Side-chain swaps in an antibody Fv against a PIN domain-containing protein

The binder, an antibody Fv, covered a mostly helical surface of a PIN domain-containing protein, along with two neighbouring loops. The patch was rich in arginine and lysine, with acidic and aliphatic side chains among them. All structures and outcomes described here were computed, and none was measured at the bench.

Target sequence: MPFIALYDANVLYGNTLRDMLIRLARSGVVQAKWTDAILDETMRTLAAKRPDIAESKLNRLRELIVAAVPDCLVEGYEPLIAGLRLPDPDDRHVLAAAIKAGAQVIVTANLADFPAAQLRQWDIEARGPDEFVLDQVHLDDRVVWACVQQIADSRRNPPETVDDVLEALESAGLVESVAALRTGR

Starting Fv: VH: EVQLVESGGGLVQPGGSLRLSCAASGFTLSSFDMHWVRQAPGKGLEWVAYISRTGGYTSYADSVKGRFTISADTSKNTAYLQMNSLRAEDTAVYYCARESKEFEDNYSIDDSYALEYWGQGTLVTVSS VL: DIQMTQSPSSLSASVGDRVTITCRASQSIDNFLAWYQQKPGKAPKLLIYSASILQSGVPSRFSGSRSGTDFTLTISSLQPEDFATYYCQQDLSESLTFGQGTKVEIK

Co-folded model of the target and the binder:
Amino acid sequence: MPFIALYDANVLYGNTLRDMLIRLARSGVVQAKWTDAILDETMRTLAAKRPDIAESKLNRLRELIVAAVPDCLVEGYEPLIAGLRLPDPDDRHVLAAAIKAGAQVIVTANLADFPAAQLRQWDIEARGPDEFVLDQVHLDDRVVWACVQQIADSRRNPPETVDDVLEALESAGLVESVAALRTGR
Amino acid sequence: EVQLVESGGGLVQPGGSLRLSCAASGFTLSSFDMHWVRQAPGKGLEWVAYISRTGGYTSYADSVKGRFTISADTSKNTAYLQMNSLRAEDTAVYYCARESKEFEDNYSIDDSYALEYWGQGTLVTVSS
Amino acid sequence: DIQMTQSPSSLSASVGDRVTITCRASQSIDNFLAWYQQKPGKAPKLLIYSASILQSGVPSRFSGSRSGTDFTLTISSLQPEDFATYYCQQDLSESLTFGQGTKVEIK
């Protein structure tokens, strides 16, 4: 059974964390899921943070994300929203999508938004991106290293080394994951 | 071998319409974003229009917005520029151009458009 | 819109000369800048992207650099085939603005 993880918008905001999570999904170690609503929120946040960047570049990124992971888009979850309770009602669509997709995990930087008490009845856990990636390092660090190398190879503005990528991942909160990667070398 | 061939240019009166074609070969149009760029006689380059590889997003220079429409037909591997309400200042050589292959596998907003391949252009003359 | 001011508008040079062309952005564009070469009657040819990265197949005598909002294209030793018009282009914003061009002529 493939492990299904629903990615929240906030783990898709940063360039390098997003890149890692997408490449992990492409490697087949996880079946990643998201929605058009999650992508809309991601793009709105990027546009607000970088109003100087062309809207066409944001759209290009959206299209590449959707193309990168077959069957990533969850649809038909909206009827579930009204029956859900979360600290922020605007996060209910994320939980609804996770339920619809049969996800075991919601990957989110904001664990407080997804209390275990609210998720337990659905057999869903919320996990931070560091814990999520660390699990993959422990299962097979060679897959995660390949993802790091692919990220470095893709960067041109400016060019980035493997060490630059690891530093960016650490700054994005992957402290234990980067430590585990470095130790295993 | 990547090749782009524009066609459809010609003489048209102000207020008229033309449709330009950009036939692509050596690559699949749906795998790359495409642009139109024009150059008035004796003048510099001016970006005109953009279409994303899925066709789901388009954008236009302010000078042509509302009058020009970019589109693509993946079954014919051809991009189009529909030009309506033409004006004398639209007189130019029109080029289609393809983005670099190097952005195909990049999940960062720090991408560049880098127009690697260009057609040879087609002349549009808007005159009474 | 981001404006790209290119200088000089033209220059005369001899084969073997070192040639520099500058382009100034009206605001920060990071490394979102490309350089193109265009010969009469021909389509433009990409030389440099991301301010300093040489396009495949372009001779190493071409180089690009950035200092803040000032960008420079350098031809270290001008060759006969380098007499052309050169354009910079920003590709950070939607407008994708070109500079007005620099014509390099034989002296």
């Amino acid at each position: 059974m493939p492990f299904i993880a629903l990615y929240d918008a906030n783990v898709l905001y940063g360039n390098t964390l997003r890149d890692m999570l997408i490449r992990l999904a492409r490697s087949g170690v996880v079946q990643a899921k998201w929605t058009d609503a999650i992508l809309d929120e991601t793009m709105r946040t990027l546009a607000a943070k970088r109003p100087d960047i062309a809207e066409s570049k944001l759209n290009r990124l959206r299209e590449l994300i959707v193309a990168a992971v077959p069957d990533c888009l969850v649809e038909g979850y909206e009827p579930l929203i009204a029956g859900l309770r979360l600290p922020d009602p605007d996060d209910r669509h994320v939980l609804a999508a996770a339920i619809k997709a049969g996800a075991q995990v919601i990957v989110t930087a904001n664990l407080a938004d997804f209390p275990a008490a609210q998720l337990r009845q659905w057999d869903i856990e919320a996990r931070g991106p560091d814990e999520f990636v660390l699990d993959q390092v422990h299962l097979d660090d060679r897959v995660v290293w390949a993802c790091v190398q692919q990220i470095a190879d893709s960067r041109r503005n400016p060019p980035e080394t493997v060490d630059d990528v690891l530093e960016a991942l650490e700054s994005a909160g992957l402290v234990e994951s980067v430590a585990a990667l470095r130790t295993g070398r | 071998e990547v090749q782009l061939v524009e066609s459809g240019g010609g003489l048209v009166q102000p207020g008229g319409s033309l449709r330009l074609s950009c036939a692509a070969s050596g690559f699949t149009l749906s795998s790359f974003d495409m642009h139109w760029v024009r150059q008035a006689p004796g003048k510099g380059l001016e970006w005109v229009a953009y279409i994303s590889r899925t066709g789901g997003y388009t954008s236009y220079a302010d000078s042509v917005k509302g009058r020009f429409t970019i589109s693509a037909d993946t079954s014919k591997n051809t991009a189009y520029l529909q030009m309506n309400s033409l004006r004398a200042e639209d007189t130019a050589v029109y080029y289609c151009a393809r983005e670099s292959k190097e952005f195909e596998d990049n999940y960062s907003i720090d991408d560049s458009y880098a127009l690697e391949y260009w057609g040879q252009g087609t002349l549009v003359t808007v005159s009474s | 819109d981001i404006q790209m001011t290119q200088s000089p508008s033209s220059l005369s040079a001899s084969v073997g000369d070192r040639v520099t062309i500058t382009c100034r952005a009206s605001q920060s564009i990071d490394n979102f800048l490309a350089w193109y070469q265009q010969k009469p009657g021909k389509a433009p040819k990409l030389l440099i992207y991301s301010a300093s990265i040489l396009q495949s197949g372009v001779p190493s005598r071409f180089s690009g650099s950035r200092s803040g909002t000032d960008f420079t294209l350098t031809i270290s030793s001008l060759q006969p085939e380098d007499f052309a018009t050169y354009y910079c282009q920003q590709d950070l914003s939607e407008s994708l603005t070109f500079g007005q061009g620099t014509k390099v002529e034989i002296k």

Binder residues are marked HC (heavy chain) or LC (light chain), and numbering runs sequentially along each chain rather than by an antibody scheme. At the start, HC CDR3 reached from target N15 and R23 across K57 and R60 to the loop around target R156. HC CDR2 and LC CDR3 lay along the stretch from target D52 to E63. Each candidate was made from the best design so far and compared with it.

The first candidate was HC Y113I, in CDR3. The tyrosine had hydrogen-bonded to target S56 and the backbone of K57, and rested against K57 and R60. The swap gave a far poorer predicted binder, with no reliable placement on the target. Isoleucine has neither a hydroxyl nor a flat ring, so it probably could not replace either role.

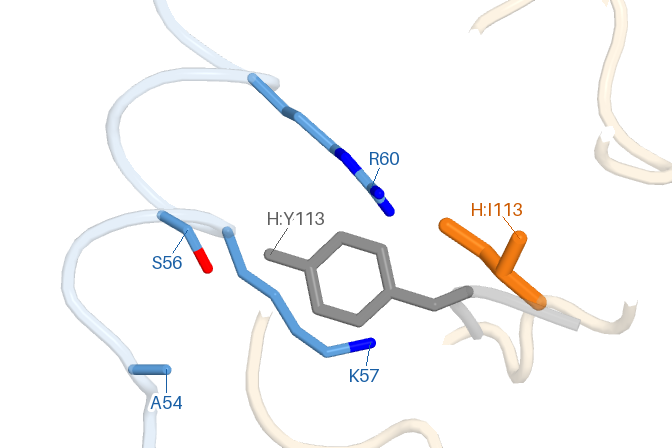
Close-up of HC Y113I, with the old side chain in gray, the new one in orange, and target A54, S56, K57 and R60 in blue. Here and below, any dashes link polar atoms that lie close in one sampled model; a bond that most other predictions lack is treated as absent in the text.

LC S50E changed a CDR2 serine that sat against target N157. Predicted binding was much weaker. The glutamate still met N157, but HC S108 lost its packing with target N15, LC Y49 left target R156, and LC D91 lost its backbone hydrogen bond to target K57. The longer side chain may have nudged the Fv out of position despite the positive charge nearby.

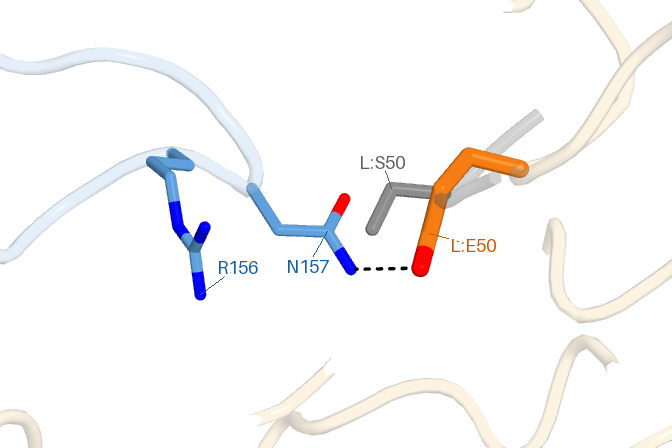
Close-up of LC S50E with target R156 and N157.

HC Y57S replaced a CDR2 ring that had lain across target E55, S56 and N59. The modelled interface deteriorated sharply, and the binding geometry became uncertain. Serine keeps a hydroxyl but is probably too small to cover that surface.

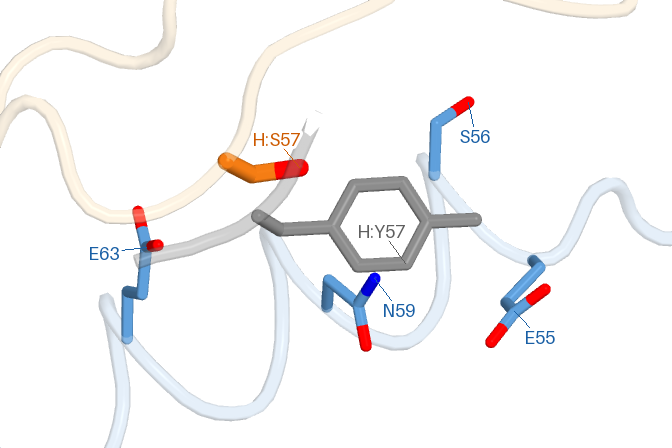
Close-up of HC Y57S with target E55, S56, N59 and E63.

LC D91G removed the side chain of a CDR3 aspartate whose backbone hydrogen-bonded to target K57. This candidate was predicted to bind far more weakly and had no dependable docked position. Glycine can make the same backbone bond, so the aspartate may have supplied loop shape or a useful charge near the lysine.

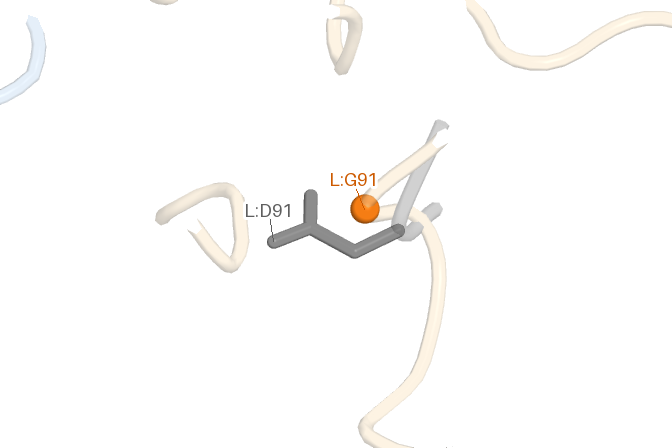
Close-up of LC D91G, with no target residue near enough to draw.

LC D91S put a small polar group at that same contact with target K57. It too was a much poorer predicted binder whose placement was unresolved. A hydroxyl apparently could not stand in for the carboxylate, which suggested that flexibility alone did not explain the glycine result.

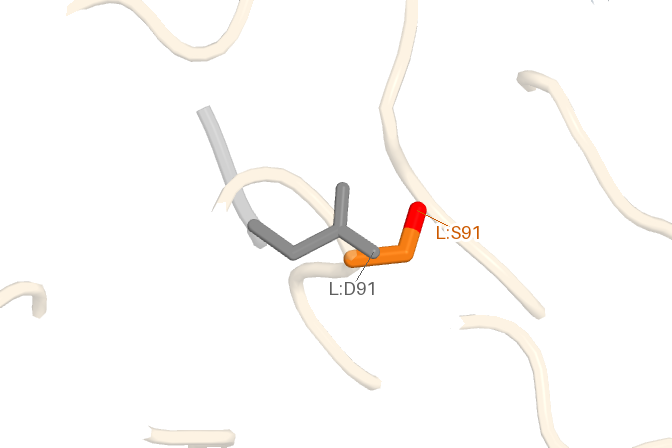
Close-up of LC D91S, with no target residue near enough to draw.

LC F32Y added a hydroxyl to a CDR1 ring that leaned on target K57. Predicted binding fell steeply, and no trustworthy arrangement of the complex emerged. The site may have lacked room or a partner for the hydroxyl, though the contacts did not establish this.

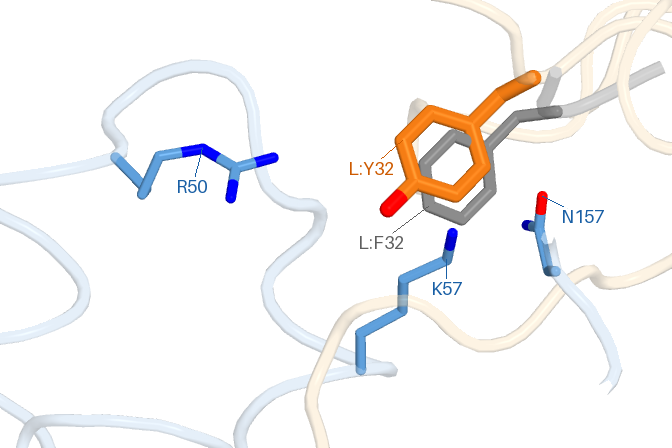
Close-up of LC F32Y with target R50, K57 and N157.

HC S112P changed a CDR3 serine that only grazed target K57 and R60. The modelled interface improved greatly, and this became the best design so far. Proline itself only brushed target K57, R60 and N157, but HC D111 gained a backbone hydrogen bond to target R60, and LC F32 gained contact with target I53. Target R60 lost its salt bridge with HC D33 and also its unfavourable closeness to HC R53. Proline restricts the backbone, so it probably helped by holding the loop in a shape that suited its neighbours. Later candidates carried it.

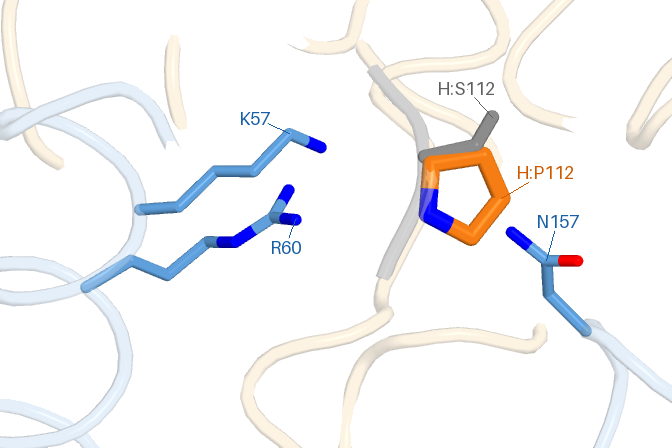
Close-up of HC S112P with target K57, R60 and N157.

HC K101E reversed the charge of a CDR3 lysine that had no consistent contact with the target. The result was a far poorer predicted binder. The glutamate made only marginal contact with target R156, and HC R53 was again close to the like-charged target R60. These changes hardly explained so large a drop, but the lysine may have helped organise an already acidic loop.

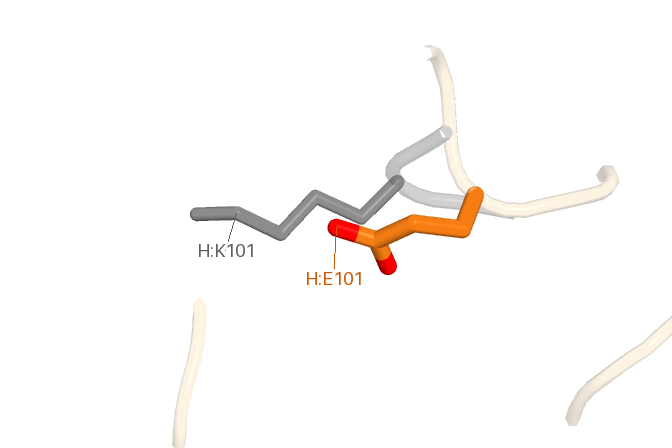
Close-up of HC K101E, with no target residue near enough to draw.

HC E104R made the opposite reversal at a CDR3 glutamate that just reached target L64. Predicted binding was weaker. The arginine touched L64 just as lightly, so direct contacts offered no explanation. Added positive charge facing a basic surface was a plausible cause.

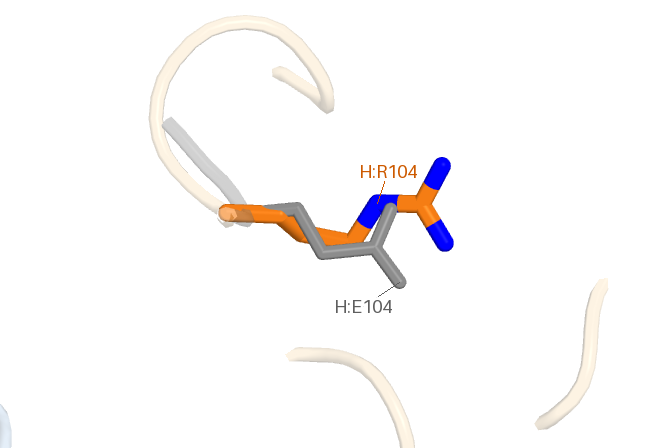
Close-up of HC E104R, with no target residue near enough to draw.

LC D91W tried a large aromatic residue where the aspartate's backbone bonded to target K57. The modelled interface deteriorated badly, leaving the Fv without a well-defined position. Since glycine, serine and tryptophan differ widely in size, their shared loss of the carboxylate was the simplest explanation.

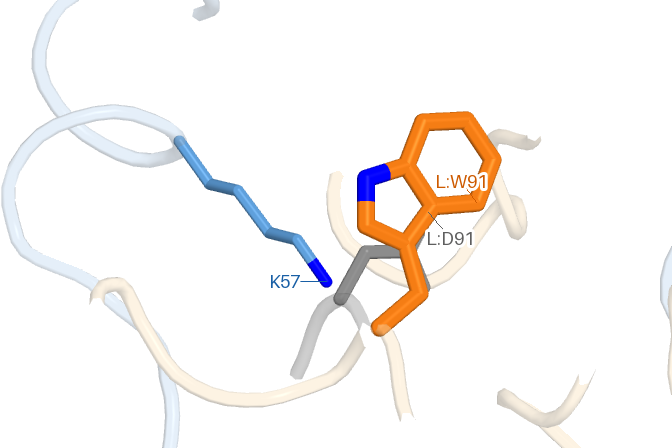
Close-up of LC D91W with target K57.

HC Y113I was then made beside the new proline, where the tyrosine hydrogen-bonded to target S56 and rested on K57 and R60. Once more, predicted binding was far weaker. Isoleucine retained only the K57 contact. HC D111 lost its backbone bond to target R60, which returned to HC D33 and R53, and LC E94 lost its packing with target A54. The tyrosine's ring and hydroxyl seemed to be needed with or without the proline.

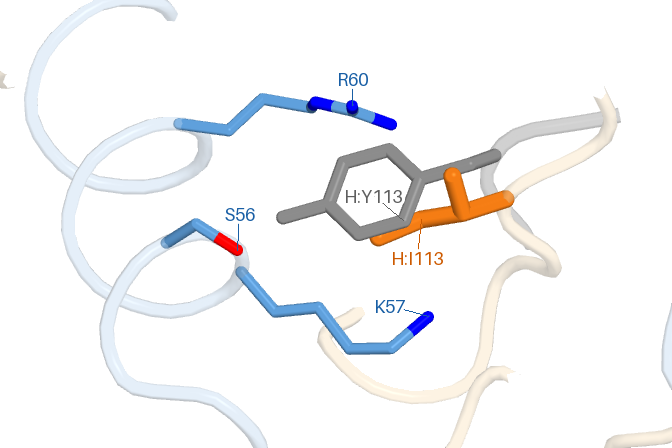
Close-up of HC Y113I with target S56, K57 and R60.

HC Y107N shortened a CDR3 tyrosine nestled among target D19, I22, R23, L64 and A68, with hydrogen bonds to target R26 and, through its backbone, R18. The candidate was predicted to bind much more weakly and could not be docked with confidence. A small amide probably left this partly hydrophobic pocket unfilled.

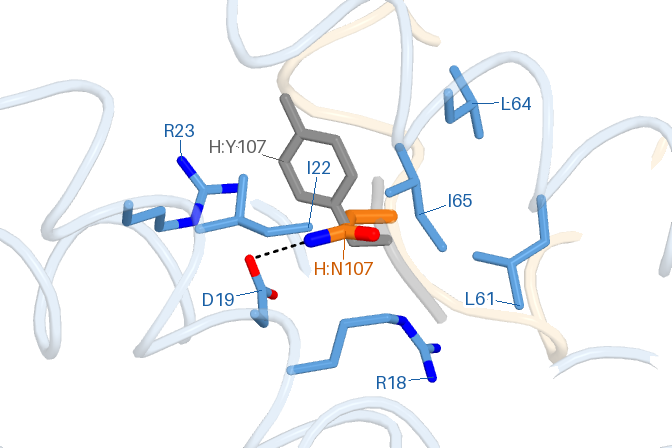
Close-up of HC Y107N with target R18, D19, I22, R23, L61, L64 and I65.

LC S50R replaced the serine that by then hydrogen-bonded to the backbone of target R156 as well as touching N157. It was a far poorer predicted binder, and its position on the target was uncertain. Charge repulsion may have contributed, but glutamate had also fared badly here, so limited room better fitted both swaps.

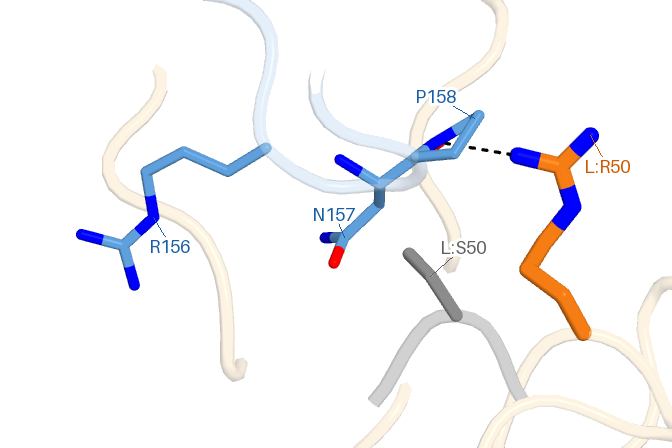
Close-up of LC S50R with target R156, N157 and P158.

LC L92R altered a CDR3 leucine that lay against target D52 and I53 and shared a backbone hydrogen bond with target A54. Predicted binding weakened greatly. Arginine kept the A54 bond and added a salt bridge and a backbone-directed hydrogen bond to target D52, but it left target I53 and approached the positive target R50. HC D111 also lost its backbone bond to target R60. The new polar contacts apparently did not repay the lost hydrophobic packing and the repulsion.

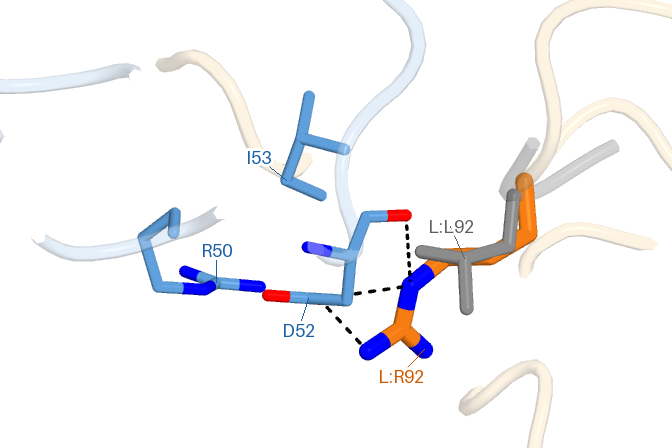
Close-up of LC L92R with target R50, D52 and I53.

HC I109N changed a CDR3 isoleucine that touched target L58 and bonded through its backbone to target N15. The modelled interface became much worse. Asparagine made its own hydrogen bond to N15 and touched target I53 instead of L58, while HC S108 and D110 both lost their bonds to N15. An amide probably suited the aliphatic surroundings poorly and competed with its neighbours for N15.

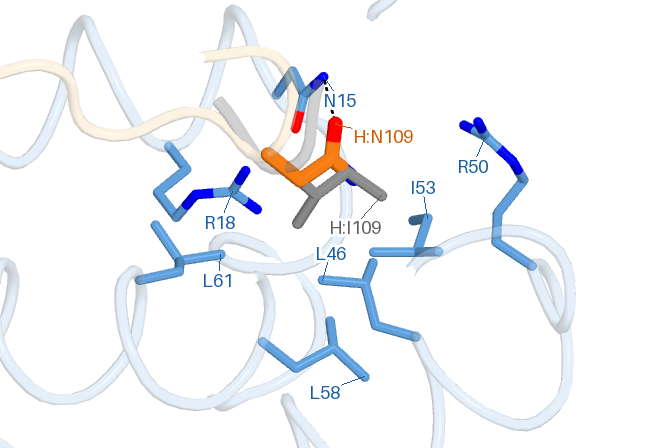
Close-up of HC I109N with target N15, R18, L46, R50, I53, L58 and L61.

LC N31I replaced a CDR1 asparagine that had only slight contact with target N157, although the two had been hydrogen-bonded in the starting design. This was a much poorer predicted binder with no settled placement. So light a contact did not account for the drop, though a branched hydrophobic group may have been ill suited to this polar edge.

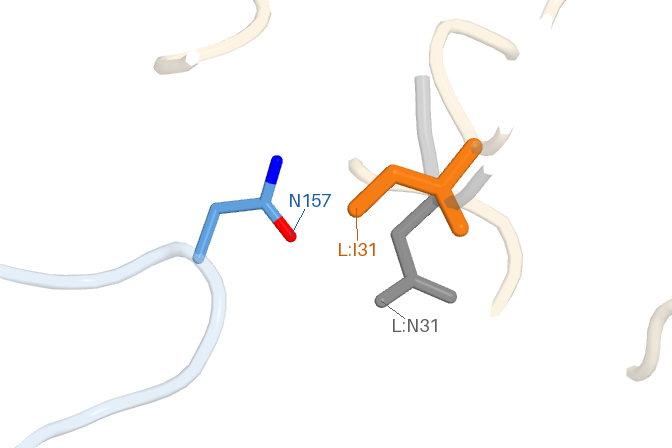
Close-up of LC N31I with target N157.

HC E99D shortened a CDR3 glutamate that formed a salt bridge with target R60. The candidate was predicted to bind more tightly, and the swap was kept. Aspartate hardly reached R60, but HC D111 gained a salt bridge with target R156, and HC P112 settled against target R156 and N157. HC D33 no longer sat near the like-charged target E63, while LC F32 lost contact with target K57. The shorter acid may have let CDR3 shift toward the R156 loop.

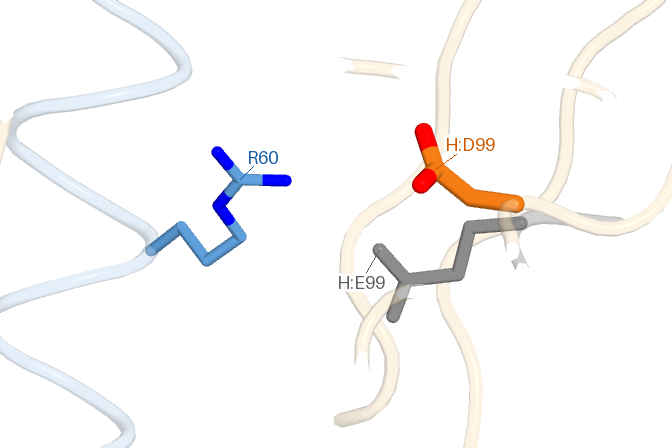
Close-up of HC E99D with target R60.

The best design overall carried HC S112P + E99D. It was a far better predicted binder than the starting Fv, and its interface was modelled with confidence.

Final Fv: VH: EVQLVESGGGLVQPGGSLRLSCAASGFTLSSFDMHWVRQAPGKGLEWVAYISRTGGYTSYADSVKGRFTISADTSKNTAYLQMNSLRAEDTAVYYCARDSKEFEDNYSIDDPYALEYWGQGTLVTVSS VL: DIQMTQSPSSLSASVGDRVTITCRASQSIDNFLAWYQQKPGKAPKLLIYSASILQSGVPSRFSGSRSGTDFTLTISSLQPEDFATYYCQQDLSESLTFGQGTKVEIK

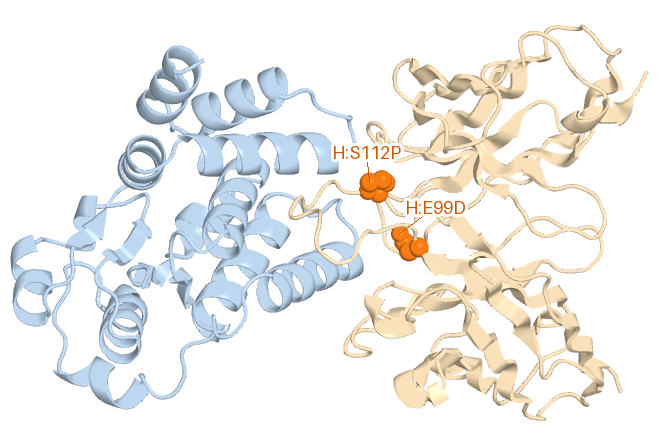
The whole final complex, with the target in pale blue, the binder in pale orange, and the side chains that differ from the start as orange spheres.

Against this target, the predictions favored an interface carried largely by HC CDR3, with tyrosine at HC 107 in the pocket by target I22 and L64, a hydrophobic residue at HC 109 near target L58, and tyrosine at HC 113 against target S56, K57 and R60. Proline at HC 112 and the shorter acid at HC 99 were preferred, probably for how they positioned that loop. Around it, the predictions favored an aromatic ring at HC 57, phenylalanine at LC 32, asparagine at LC 31, a small serine at LC 50, leucine at LC 92, and aspartate at LC 91, which formed a salt bridge with target K57 in the final model. They disfavored shrinking the tyrosines, making hydrophobic contacts polar, enlarging LC 50, and bringing arginine to this basic surface. Extra acid was no general remedy, as LC S50E and HC K101E showed, and an individual salt bridge appeared to matter less than the fit of the surrounding loops.